User: The target is a nucleotidyl transferase of the AbiEii/AbiGii toxin family: MPVTIPIKNKLKKKAQKDLAVAQDLVVIEMYNSFPKTVIHGGTCIWRCYGGNRFSEDIDVYLPENLKKSKKLKGFIQSLERIGFQTEKFKETENSIFAKFSYQGAIVSFEAVFKDIENFATKPFEMADGTFINVYTFEPEELIREKVAAYKKRRKVRDIYDIFFLLNFANDKNAIKSCLKGFFEDFHDPIDQKDLKALIITGAIPQMNEMVEAIKRWEK

The starting minibinder is: MTHYEREKKAYRTVKRLVKKYPENAEEALVDEYLKLKGEDKDIFALQAVSYFLKNGVENGEEILKALKKKAPKEHRKLVQDYLERYQRIMRER

Where do they meet?

Model: The site centers on the target's strand residues P123, M126, F131, I132 and N133, flanked by I28 and N32 on a helix and by the N-terminal loop. The binder approaches with helices 1, 3 and 5. Every structure and binding effect described here is computed, not measured.

User: Taking the starting binder as the current lead, what do the substitutions L46F and E58H do?

Model: This candidate is predicted to bind far worse. Binder L46, on helix 3, nestles among target P123, F131, I132 and N133, while loop residue E58 meets target M1. No reliable pose emerges afterward. Phenylalanine may overfill the leucine's space, but neither substitution is isolated.

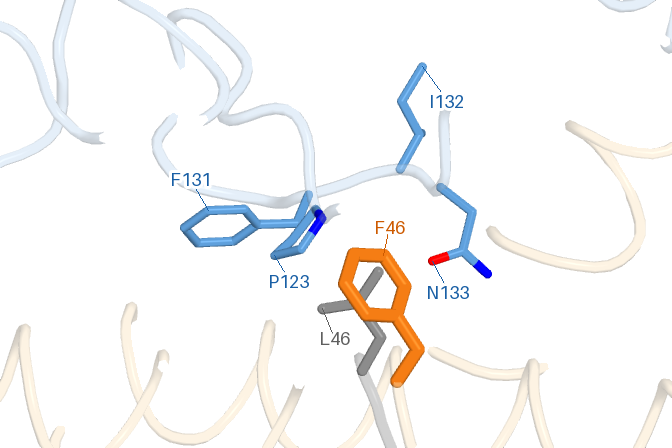
Binder L46F beside target P123, F131, I132 and N133, with the old side chain gray, the new one orange and the target blue. The close-ups each come from a single predicted structure, whose polar contacts are dashed; the description keeps to bonds found in a majority of the models.

User: What about V57F with R85Q?

Model: The modelled interface deteriorates. On helix 5, binder R85 hydrogen-bonds to the target backbone at R47, C48 and P123, pairs with target E125 and leans on F131. Glutamine only rests against P123. Binder loop position 57 grazes target M1 either way. Contacts are lost at 85, but either substitution could be responsible.

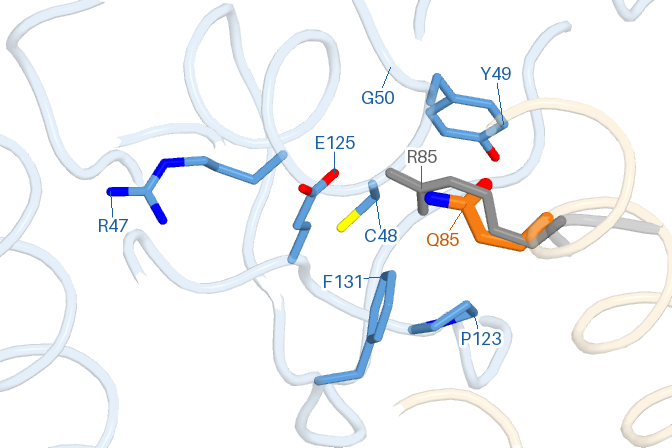
Binder R85Q with target R47, C48, P123, E125 and F131.

User: And Y4L with A25P?

Model: The pair is predicted to bind more weakly. Binder Y4, on helix 1, spans target I28, M126 and I132, whereas leucine reaches only I28. Binder H3 gains a backbone hydrogen bond to target N32. Poorer hydrophobic coverage may matter, though proline could also disturb helix 2, where position 25 has no lasting target contact.

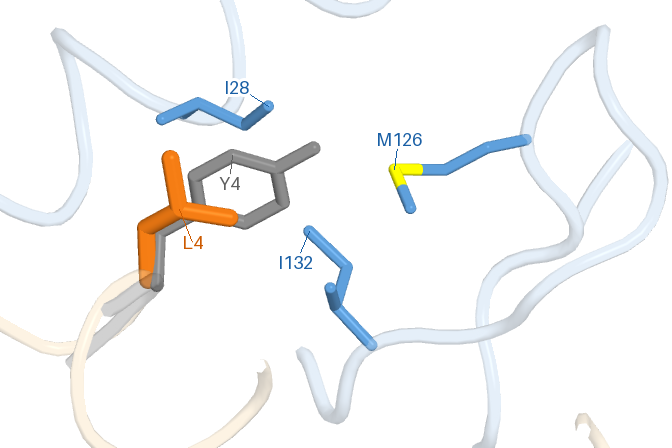
Binder Y4L with target I28, M126 and I132.

User: How does S50D fare?

Model: It is predicted to bind much worse. Binder S50, on helix 3, lies against target T130 and hydrogen-bonds to the backbone of F131. The aspartate candidate cannot be placed with confidence. A larger, charged group that cannot donate a hydrogen bond probably fits poorly so close to the strand.

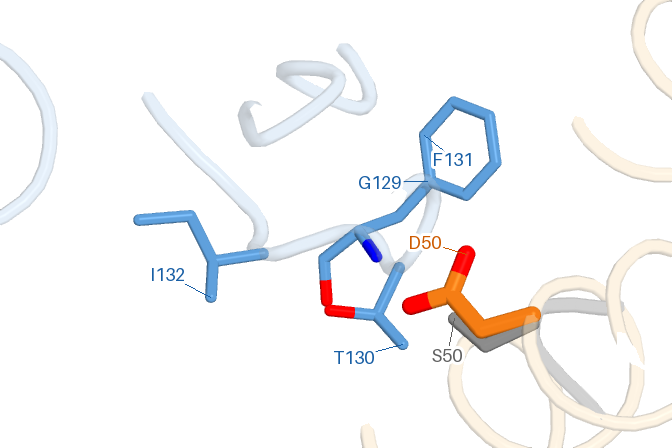
Binder S50D, laid onto the earlier design's pose, with target G129, T130, F131 and I132.

User: What happens with E7D and V57L?

Model: The modelled interface improves, making this the current lead. On helix 1, binder D7 keeps glutamate's contact with target I132 but loses its hydrogen bond to the N133 backbone. Binder L57 no longer brushes target M1, and binder L53 loses a backbone-to-backbone bond with target T4. These losses do not explain the gain.

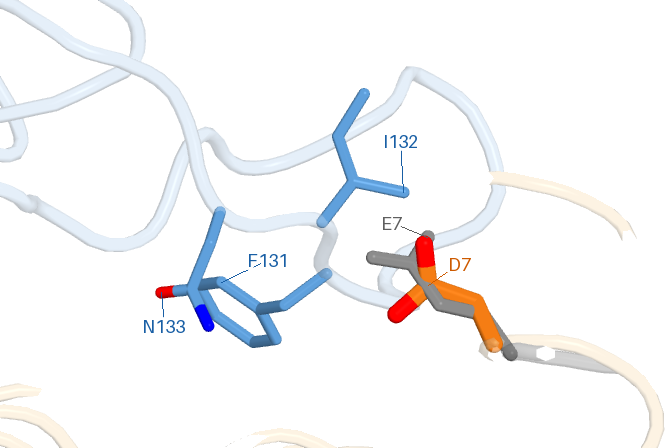
Binder E7D with target F131, I132 and N133.

User: What about L53E and R93F?

Model: Together they are predicted to bind far more weakly. On helix 3, binder E53 touches target F131 as leucine does and restores the backbone bond with T4. At the binder's tail, F93 covers target P2, V3 and T4, where arginine only skims P2. Binder Y11 gains contact with target T130, while binder S50 shifts its hydrogen bond from target F131 to G129. A charge against F131 may be costly, though the substitutions are not separated.

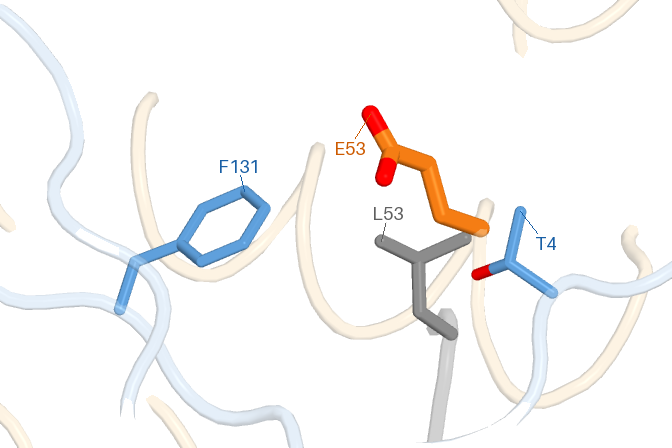
Binder L53E with target T4 and F131.

User: And Y4F alone?

Model: This candidate is predicted to bind more tightly and becomes the current lead. Both rings contact target I28, M126 and I132. Only the hydroxyl is removed, suggesting that this hydrophobic patch prefers a wholly nonpolar ring.

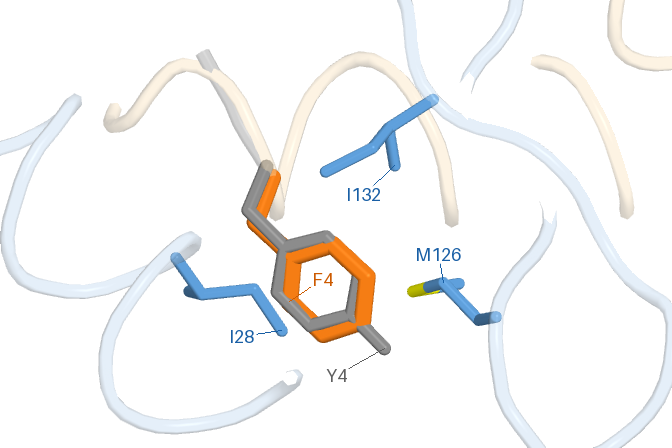
Binder Y4F with target I28, M126 and I132.

User: What does F4Y with E58K do?

Model: It is predicted to bind worse. Tyrosine meets the same target patch, and binder K58 lies against target M1 as glutamate does. Given the previous candidate, the returning hydroxyl probably contributes, while the lysine's effect is unclear.

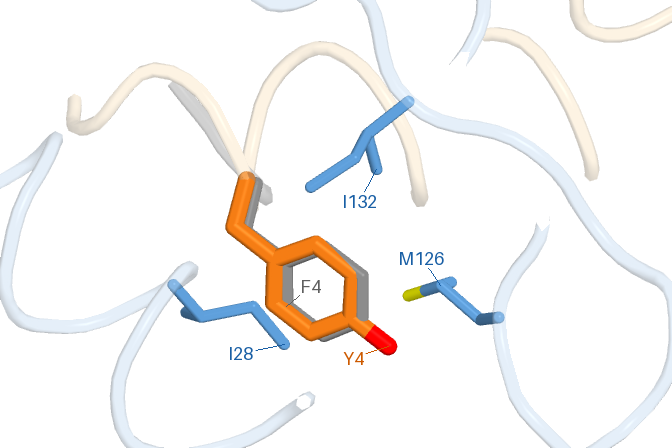
Binder F4Y with target I28, M126 and I132.

User: How about K77M and L78H?

Model: The modelled interface deteriorates sharply. On helix 5, binder K77 forms a salt bridge with target E138, despite the nearby positive charge of target K122, and methionine makes no persistent contact. Binder L78 rests on target T121, which histidine hardly reaches. Losing the charge pair, the nonpolar contact or both may account for this.

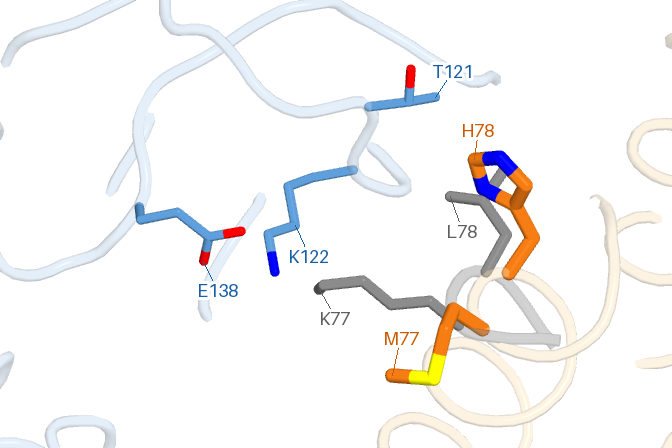
Binder K77M and L78H with target T121, K122 and E138.

User: And K54H with Y82A?

Model: This candidate is predicted to bind far worse. On helix 3, binder H54 settles against target T130, where lysine lightly touches V3, D128 and T130. On helix 5, alanine removes binder Y82's contact with target P123 and hydrogen bond to N133. Binder L46 and V49 also lose hold of target F131, so the tyrosine may support neighboring packing, although K54H could share the blame.

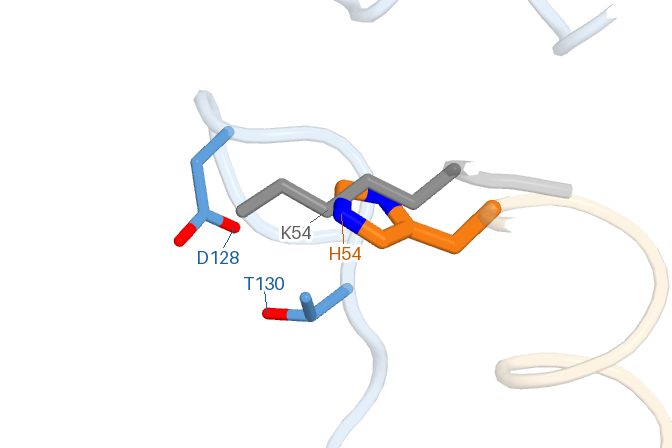
Binder K54H with target D128 and T130.

User: What comes of D42N and D81E?

Model: Predicted binding is essentially unchanged, and the current lead stays. Binder position 42, on helix 3, skims target N133 either way. On helix 5, binder E81 retains aspartate's salt bridge to target K122 but approaches the negative E138. Binder Y82 gains packing against target N133, while binder L46 loses target P123. These shifts may offset one another.

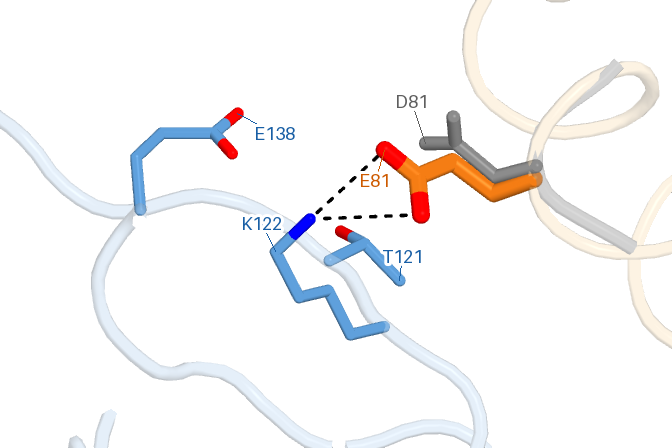
Binder D81E with target T121, K122 and E138.

User: What about L53V?

Model: With valine, the binder is predicted to bind more weakly. V53 touches target T4 but gives up leucine's contact with F131 and a backbone-to-backbone bond with T4, present again in the current lead. Binder R85 also loses packing against target P123. Leucine's longer reach seems useful here.

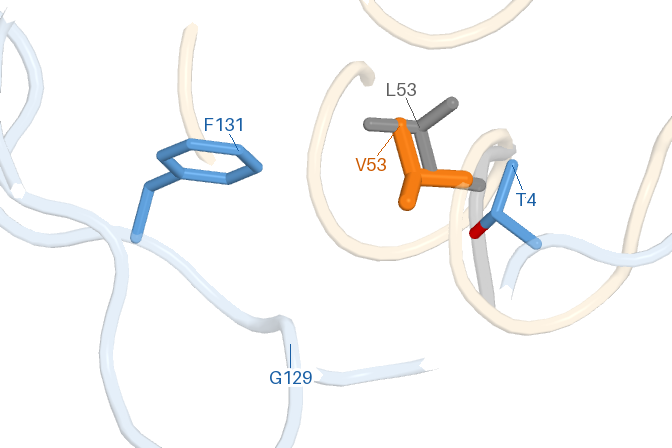
Binder L53V with target T4, G129 and F131.

User: And E58D with M90H?

Model: The modelled interface deteriorates. The shorter binder D58 loses target M1, and on helix 5, binder H90 loses methionine's faint contact with target T4. Both withdraw from the target's N-terminal loop, and either loss might matter.

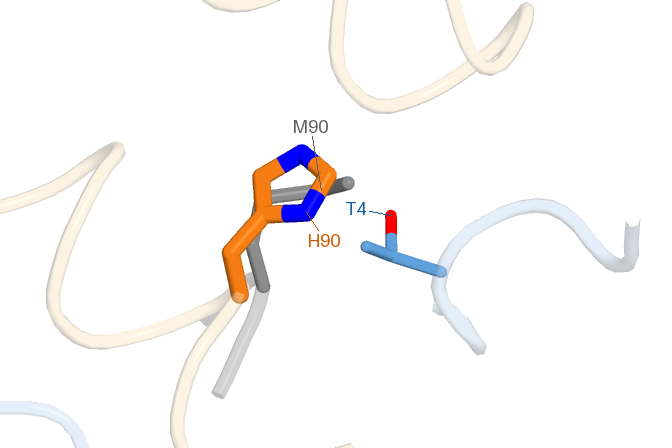
Binder M90H with target T4.

User: How does Y11T fare?

Model: It is predicted to bind much worse. Binder Y11, on helix 1, only grazes target T130, yet threonine leaves no dependable pose. So light a contact does not explain the result. The ring might help hold the binder's own helices in place.

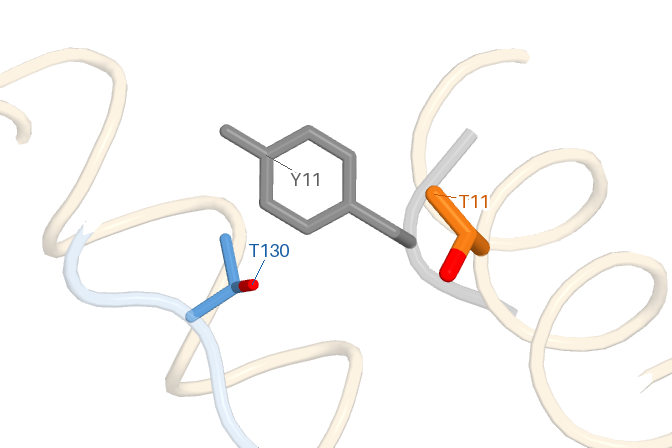
Binder Y11T with target T130.

User: What if Y11T comes with T2K?

Model: The pair is predicted to bind worse than the current lead, though less severely than Y11T alone. Binder T11 has no stable target contact, and loop residue K2 only brushes target N32, which threonine sits against. Binder H3 picks up target Y31 and N32, perhaps compensating in part, but binder F4, D7 and R85 lose packing against target M126, I132 and P123, respectively.

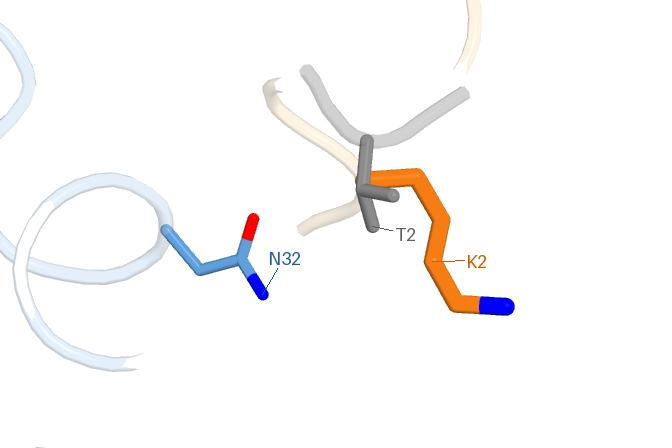
Binder T2K with target N32.

User: What does R85V do?

Model: Predicted binding stays about level, so the current lead is kept. Valine still contacts target P123 and F131 but drops arginine's backbone hydrogen bonds and salt bridge to target E125. Binder K77 also loses its bridge to target E138. These polar links appear dispensable here, which cautions against blaming their loss for earlier results.

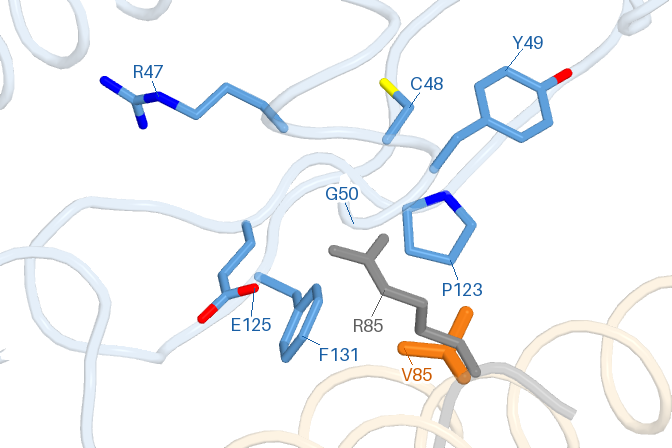
Binder R85V with target R47, C48, P123, E125 and F131.

User: And F4L?

Model: The modelled interface deteriorates greatly. Leucine keeps target I28 but loses M126 and I132, while binder T2 and D7 lose target N32 and I132, respectively. Hydrophobicity alone seems insufficient, as spanning this patch apparently takes a broad ring.

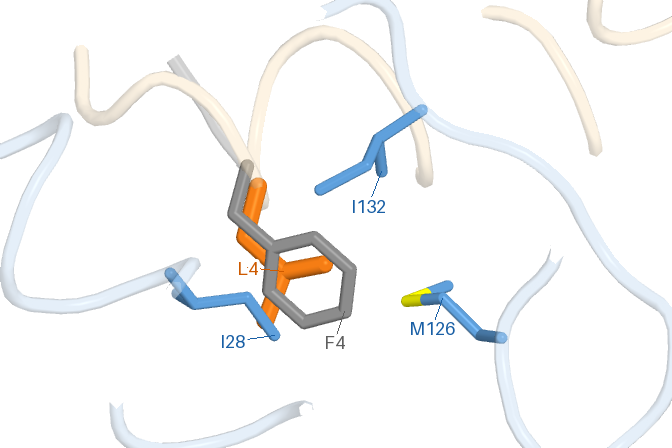
Binder F4L with target I28, M126 and I132.

User: What about D7Y with R85A?

Model: This candidate is predicted to bind better and becomes the current lead. Binder Y7 keeps target I132 and adds a hydrogen bond to the N133 backbone. Binder A85 sheds arginine's network and scarcely reaches target P123. Binder H3 and F4 gain backbone hydrogen bonds to target N32, and binder Y82 settles against target N133, while binder T2 and R88 lose target N32 and F168, respectively. Helix 1 may be better seated, but neither substitution can take sole credit.

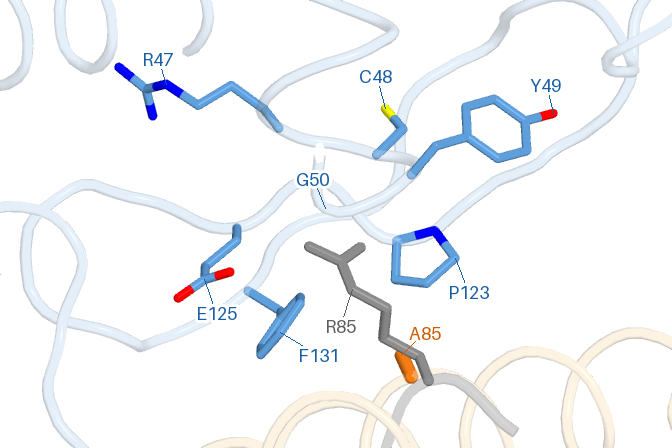
Binder R85A with target R47, C48, P123, E125 and F131.

User: Which design is best overall?

Model: The current lead, carrying Y4F, E7Y, V57L and R85A relative to the start. It is predicted to bind far better than the starting design, with a confidently modelled interface. Its sequence is: MTHFERYKKAYRTVKRLVKKYPENAEEALVDEYLKLKGEDKDIFALQAVSYFLKNGLENGEEILKALKKKAPKEHRKLVQDYLEAYQRIMRER

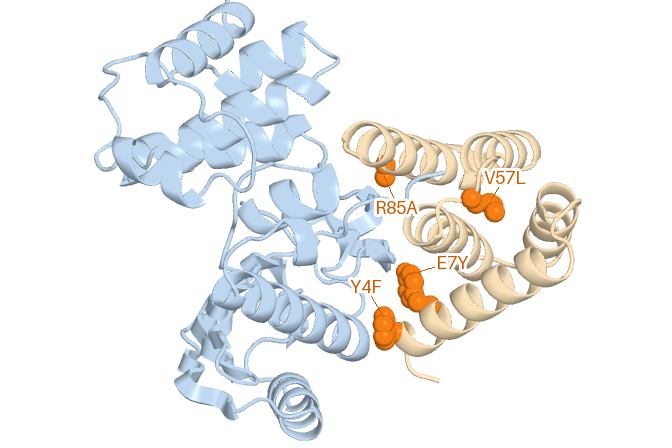
The final complex, with the target pale blue, the binder pale orange and side chains that differ from the start as orange spheres.

User: What does this target want from a binder?

Model: The predictions favor nonpolar coverage of the target's strands, with hydrogen bonds to their backbone. The clearest preference is at binder position 4, where phenylalanine suits target I28, M126 and I132 better than tyrosine or leucine. Around target F131, they favor a small hydrogen-bond donor at binder position 50 and leucine at 53. Binder Y11 is worth keeping despite its slight contact.

Paired substitutions give less certain support to leucines at binder positions 46 and 78, tyrosines at 7 and 82 that bond to target N133, and a long side chain at 58 reaching target M1. Binder position 85 can do without arginine and accepts a small nonpolar residue.

The predictions argue against aspartate at binder position 50 and smaller aliphatic or polar replacements such as F4L, L53V and Y11T. More tentatively, they also disfavor extra bulk at 46 and a negative charge at 53.